Scientist: The target is a DUF4314 domain-containing protein from Actinoplanes.

Target sequence: MSVVRVPYLPGRPIRVGTVLTQEGELYLVRWDDGAEEEIKPGEYELLAPRDSLRFASFVDAEAVRADFEADPLGIVLRVLGENGTPMTRGQIATYLVDLGVERKRFAAKWRKVQTALASTDGVTVSGEATDLAFAWDGELAVEPVAVAEES

Starting binder: SNEEIIRPKLKFIFLKLALYYHQLMAKGDFSSPEGKELISLAISQYKSFLKIYKFIMKKKKKGEVSKELLELVERMKEVMDYFMKEVEERSQ

All structures and binding outcomes here are computed predictions, not laboratory measurements.

What happens with glutamate in place of the binder's Lys16, phenylalanine in place of Leu19 and phenylalanine in place of Arg75?

Colleague: That variant is predicted to bind far worse, and its placement is uncertain. Originally, Lys16 hydrogen-bonds to target Ser57, Leu19 rests against target Phe58, and Arg75 forms a salt bridge with target Glu43. Losing any of these could matter. The starting binder remains the template.

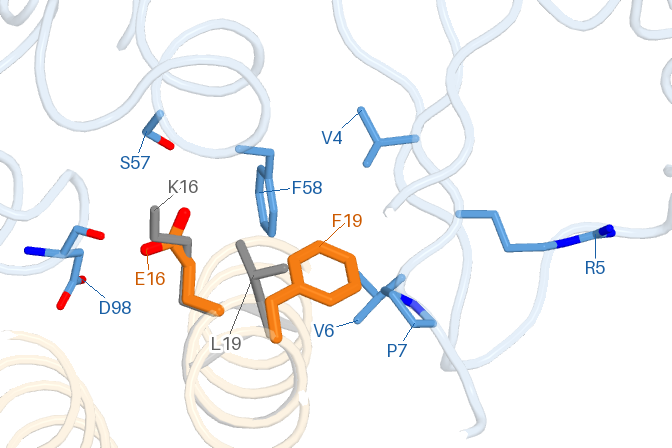
Glu16 and Phe19, overlaid on the earlier pose near target Ser57 and Phe58, with old side chains gray, new ones orange and the target blue. Throughout, dashed lines are the polar contacts of just the one model drawn; the discussion ignores those that don't recur across predictions.

Scientist: How about asparagine in place of Lys9 and leucine in place of Ala18?

Colleague: Predicted affinity is higher, so this becomes the template. Both old side chains in the first helix only graze the target. Now Asn9 hydrogen-bonds to target Arg54, and Leu18 reaches target Val6 and Tyr44, plausibly filling hydrophobic space that alanine leaves empty. Either could supply the gain.

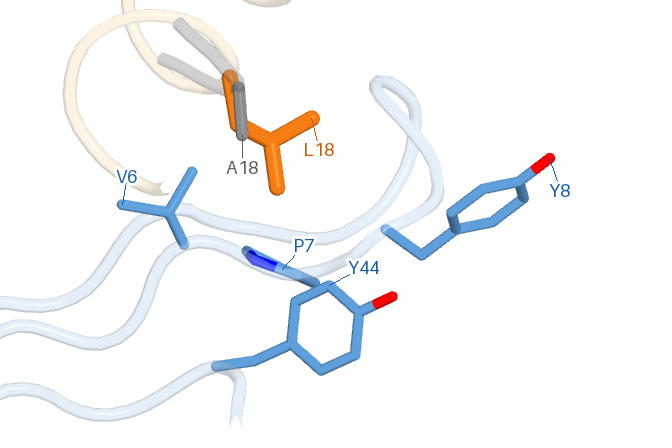
Leucine in place of Ala18, with target Val6 and Tyr44.

Scientist: And valine in place of both Ile13 and Leu19?

Colleague: Predicted binding is about unchanged, and the template stays. Position 13 loses most of its contact with target Asp98, while Val19 keeps target Phe58 and adds Val6 and Ile14. A smaller hydrophobic residue apparently fits there.

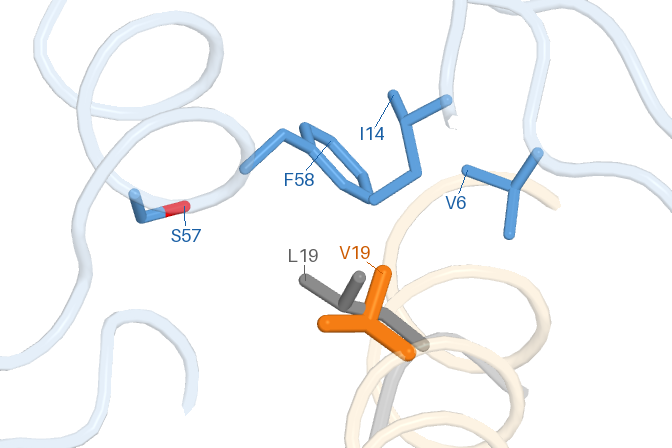
Valine in place of Leu19, with target Val6, Ile14 and Phe58.

Scientist: What about arginine in place of both Asn9 and Gln45?

Colleague: The pair is expected to enhance affinity and is carried forward. Arg9 trades the bond to target Arg54 for salt bridges with Asp98 and Glu150, and lies along Val145 and Ala146. On the binder's second helix, Arg45 replaces a hydrogen bond to the backbone of target Asp98 with a salt bridge, and touches Val97. Positive charge seems to suit this acidic patch.

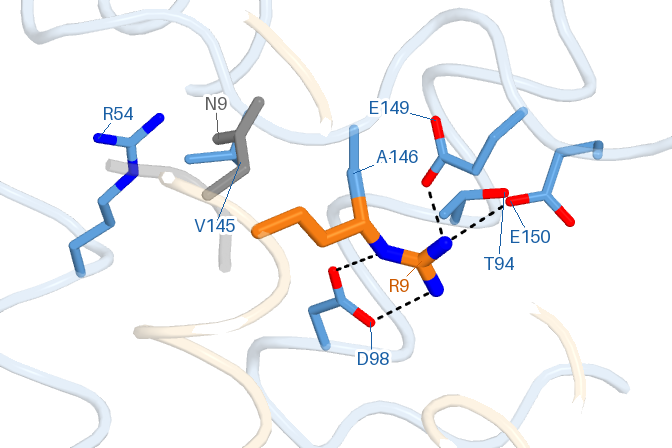
Arginine in place of Asn9, with target Asp98, Val145, Ala146 and Glu150.

Scientist: Suppose we put lysine in place of Ile5, aspartate in place of Arg9 and asparagine in place of His22?

Colleague: Predicted binding is sharply reduced, so none is kept. Position 5 loses its backbone hydrogen bond with target Ala146. Asp9 pairs with target Arg54, abandoning the acidic partners. Asn22 still bonds to the backbone of target Pro7, but lacks histidine's contact with Ile14.

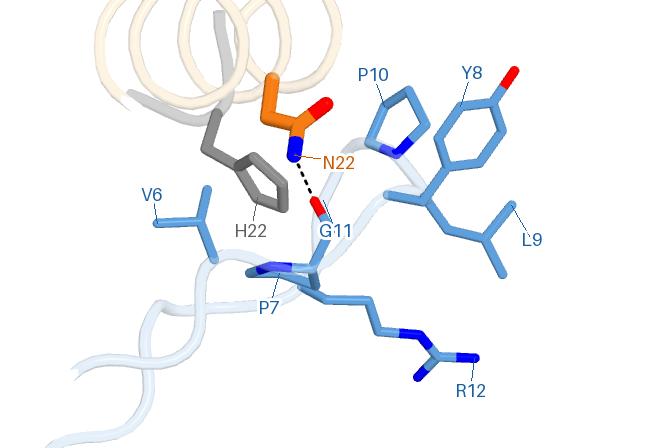
Asparagine in place of His22, with target Pro7, Tyr8 and Pro10.

Scientist: What does tryptophan in place of Tyr21 do, with serine in place of Arg45?

Colleague: Predicted affinity hardly moves, and the template is retained. Trp21 covers target Pro10 as tyrosine does. Ser45 gives up target Val97 and Asp98, so that salt bridge looks dispensable, unless tryptophan compensates.

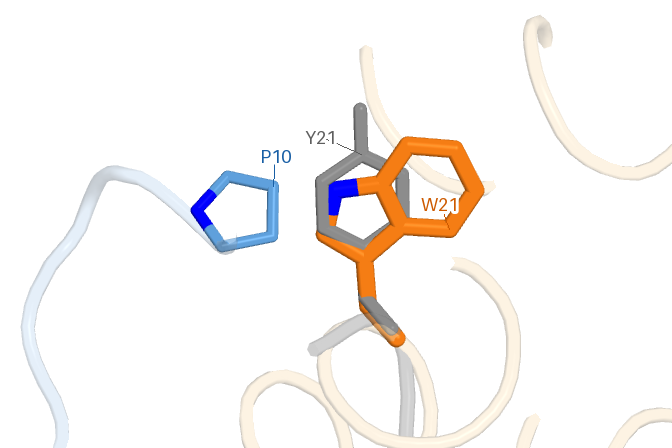
Tryptophan in place of Tyr21, with target Pro10.

Scientist: And valine in place of Leu15 with tryptophan in place of Leu19?

Colleague: These are expected to hurt badly and are dropped. Val15 keeps leucine's target partners, Val6, Tyr44, Leu46 and Phe58, and Trp19 extends beyond Phe58 to target Val4, Val6, Ile14 and Val16. Binder Lys16 loses a bond to the backbone of target Leu99. The contacts don't clearly explain so large a loss; valine may underfill its site, or tryptophan may crowd the helix.

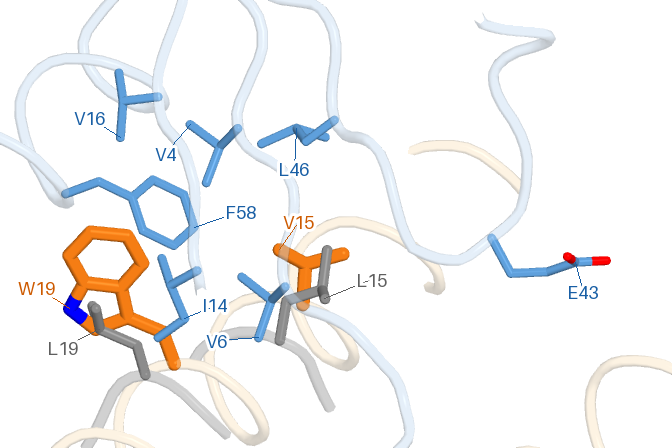
Val15 and Trp19, with target Val6, Ile14, Leu46 and Phe58.

Scientist: What if Ile5 stays, with aspartate in place of Arg9 and asparagine in place of His22?

Colleague: Predicted affinity is again far below the template's, so the drop doesn't require the mutation at position 5. As before, Asp9 turns to target Arg54, and Asn22 covers less of the target loop around Pro7 than histidine's ring does.

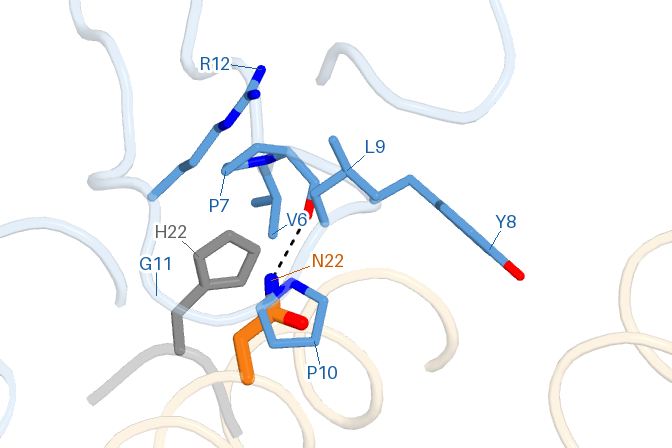
Asparagine in place of His22, beside target Pro7, Leu9 and Pro10.

Scientist: How do valine in place of Ile5, proline in place of Lys11 and glycine in place of Tyr20 fare?

Colleague: The variant is predicted to bind much worse and is set aside. None of the new residues holds a steady contact. Position 5 lets go of target Ala146, and Lys11's hydrogen bonds to the backbone of target Gly42 and Glu45 disappear. Tyr20 has little contact to lose, but glycine and proline may both destabilize this helix.

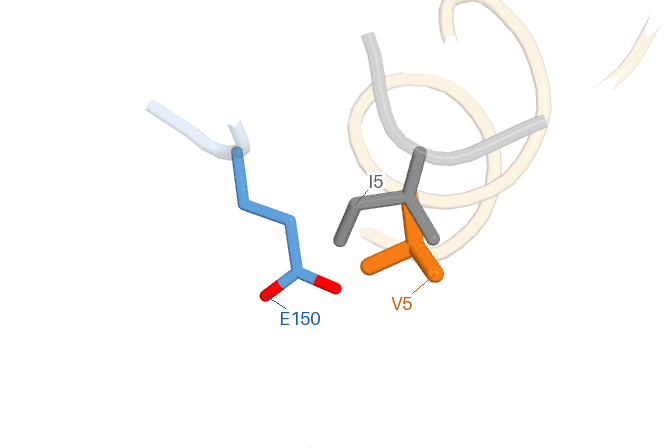
Valine in place of Ile5, near target Glu150, with the old binder overlaid on the new pose.

Scientist: What about alanine in place of Ile5, and methionine in place of both Leu19 and Phe83?

Colleague: Predicted binding stays level, leaving the template as it is. Ala5 preserves the bond with target Ala146, which needs only backbone atoms. Met19 keeps target Phe58 and adds Ile14. Met83 loses phenylalanine's contact with target Tyr8, at little apparent cost.

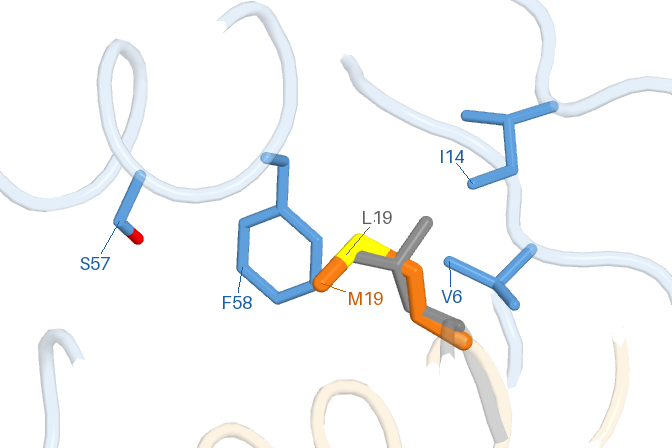
Methionine in place of Leu19, with target Ile14 and Phe58.

Scientist: And methionine in place of Phe14 with glutamate in place of Tyr21?

Colleague: They are expected to reduce affinity greatly, so neither stays. Met14 leaves target Tyr44 and merely brushes Glu43, while Glu21 leaves target Pro10. Rings offer broad surfaces to tyrosine and proline, which these flexible replacements probably cannot match.

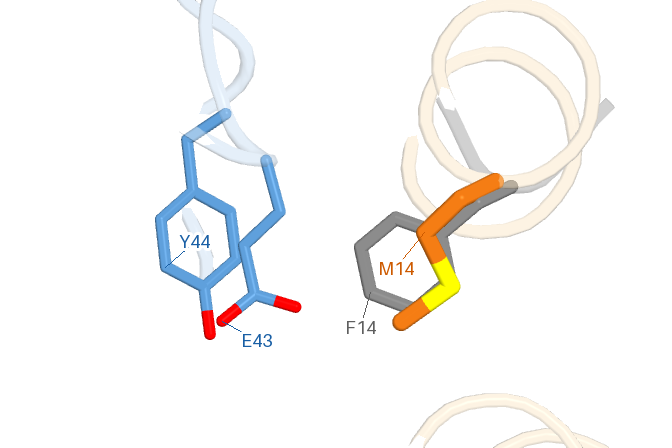
Methionine in place of Phe14, with target Glu43 and Tyr44.

Scientist: How about glutamate in place of Lys16 and tyrosine in place of Leu41?

Colleague: Predicted binding is far poorer than the template's, with no reliable placement. Leu41 only skims target Arg65 and Gly100, whereas Lys16 bonds to target Ser57 and the backbone of Leu99. Glutamate cannot donate hydrogen bonds to backbone carbonyls. It appears in both variants with uncertain placement, making it the likelier cause, though it is never tested alone.

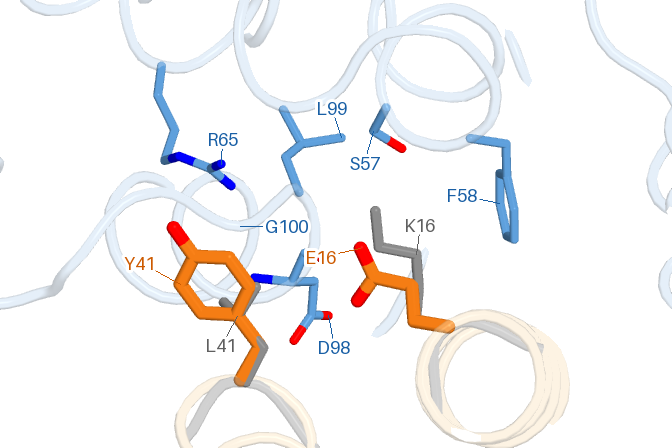
Glu16 and Tyr41, overlaid on the earlier pose near target Ser57, Arg65 and Leu99.

Scientist: What happens with aspartate in place of Arg9 and serine in place of Arg45?

Colleague: Predicted affinity is lower, and the template stands. Both arginines' salt bridges to target Asp98 vanish, and Asp9 again pairs with target Arg54. Since Ser45 is tolerated elsewhere, position 9 probably matters more. The steeper drop when Asp9 accompanies Asn22 suggests that His22 contributes too.

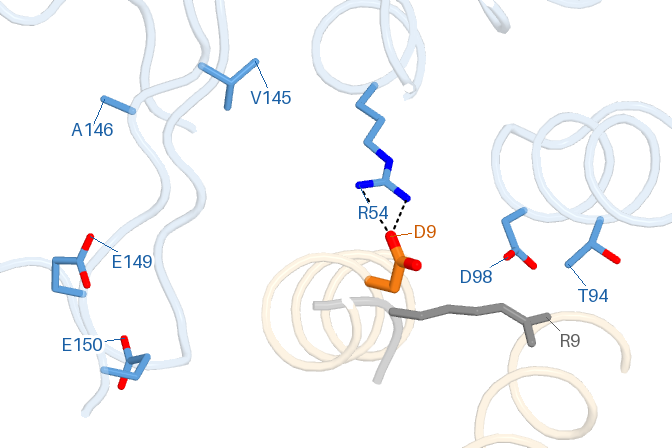
Aspartate in place of Arg9, with target Arg54, Asp98 and Glu150.

Scientist: And tyrosine in place of both Arg9 and Arg45?

Colleague: This is predicted to bind worse, so the arginines remain. Both tyrosines touch and hydrogen-bond to target Asp98, but the salt bridges go, as does position 9's reach to target Val145 and Ala146. Neutral hydrogen bonds seem an incomplete substitute for charge here.

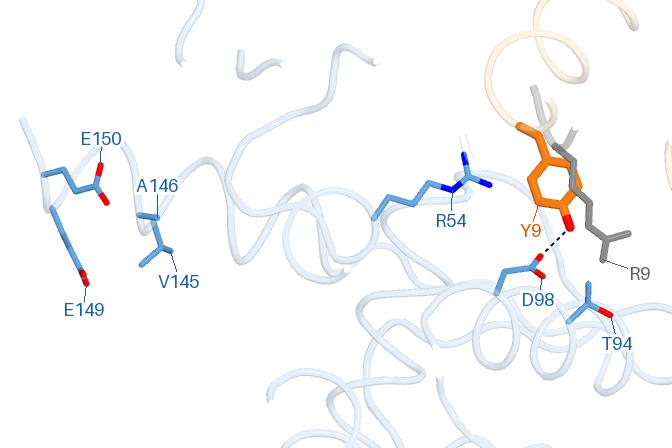
Tyrosine in place of Arg9, with target Asp98, Val145 and Ala146.

Scientist: What about arginine in place of Ser44 and alanine in place of Arg75?

Colleague: Predicted affinity falls steeply, and both are discarded. Ser44 lightly touches target Val97, but Arg44 sits near target Arg103, where like charges may repel. Ala75 loses the salt bridge with target Glu43 and offers nothing in return.

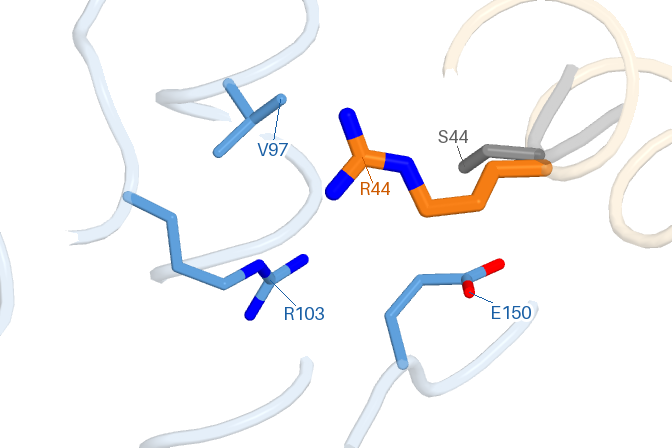
Arginine in place of Ser44, near target Val97 and Arg103, with the old binder overlaid on the new pose.

Scientist: And leucine in place of Phe12 with valine in place of Lys51?

Colleague: Predicted binding is essentially the same, so the template holds. Phe12 meets target Leu46, Arg54, Phe58, Asp98 and Leu99, whereas Leu12 keeps only Phe58. Val51 loses a marginal contact with target Glu150. Gains nearby, such as binder Lys11 meeting target Leu46, may compensate.

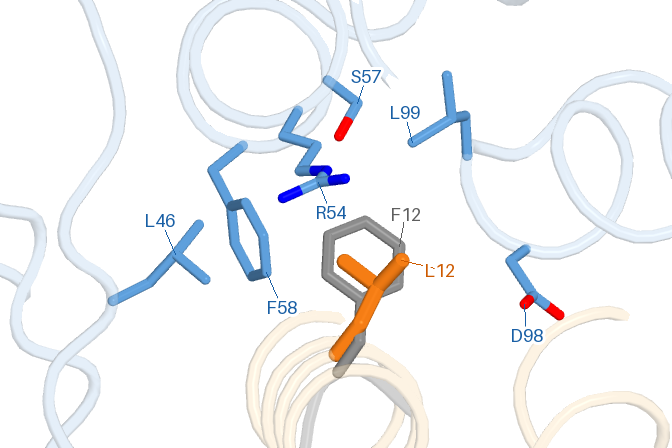
Leucine in place of Phe12, with target Leu46, Phe58 and Leu99.

Scientist: How do phenylalanine in place of Tyr21 and valine in place of Leu41 compare?

Colleague: They are expected to hurt substantially and aren't adopted. Phe21 loses target Pro10, Val41 loses leucine's faint contacts, and binder His22 slips off target Ile14. These modest changes don't fully account for the loss, but a ring at position 21 evidently doesn't guarantee contact.

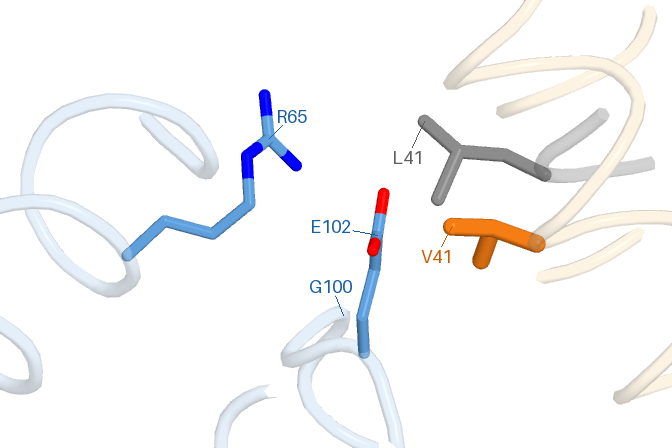
Valine in place of Leu41, with target Arg65 and Gly100.

Scientist: What about methionine in place of Ala42, and tyrosine in place of both Arg75 and Met76?

Colleague: Predicted binding is improved, and this becomes the template. Position 42 has no steady contact before or after. On the third helix, Tyr75 exchanges the salt bridge with target Glu43 for contact and a hydrogen bond with target Tyr44. Tyr76 now lies against Glu43 and bonds to it, where methionine makes no lasting contact. The tyrosines plausibly cover this target loop better, though no mutation is isolated.

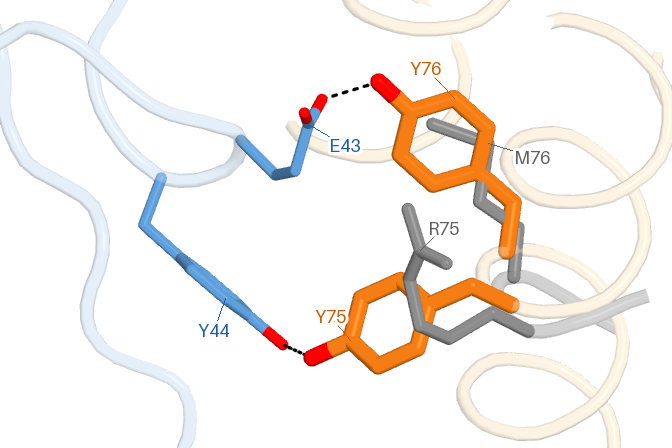
Tyr75 and Tyr76, with target Glu43 and Tyr44.

Scientist: Which design is best overall?

Colleague: That one, carrying Arg9, Leu18, Met42, Arg45, Tyr75 and Tyr76. It is predicted to bind far better than the starting binder, with a confidently modelled interface.

Final binder: SNEEIIRPRLKFIFLKLLLYYHQLMAKGDFSSPEGKELISLMISRYKSFLKIYKFIMKKKKKGEVSKELLELVEYYKEVMDYFMKEVEERSQ

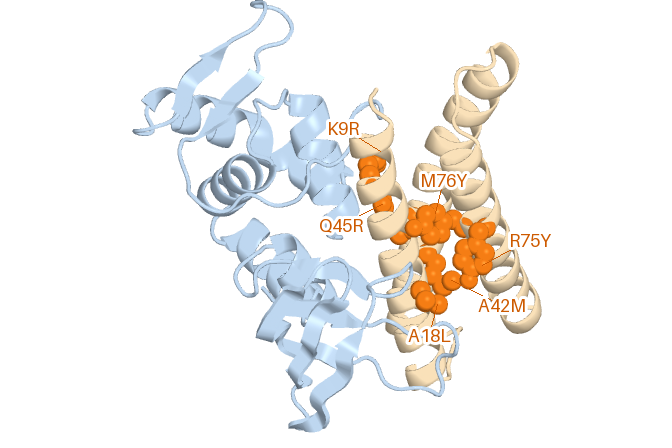
The final complex, with the target pale blue, the binder pale orange and side chains that differ from the start as orange spheres.

Scientist: What does this target want from a binder?

Colleague: The predictions favor a first helix presenting hydrophobic side chains at 12, 14, 15, 18 and 19 to the target's Val6, Tyr44, Leu46 and Phe58. Leucine is tolerated at 12, and valine or methionine at 19. They favor Lys11 and Lys16 bonding to target backbone, and His22 with tyrosine or tryptophan at 21 around target Pro10. Positive charge suits target Asp98, apparently more from position 9 than 45, and tyrosines at 75 and 76 suit target Glu43 and Tyr44.

Although mutations are always tested in combination, the predictions argue against acidic residues at 9 or 16, bulky rings at 19, proline or glycine in the binding face's helix, and positive charge beside target Arg103.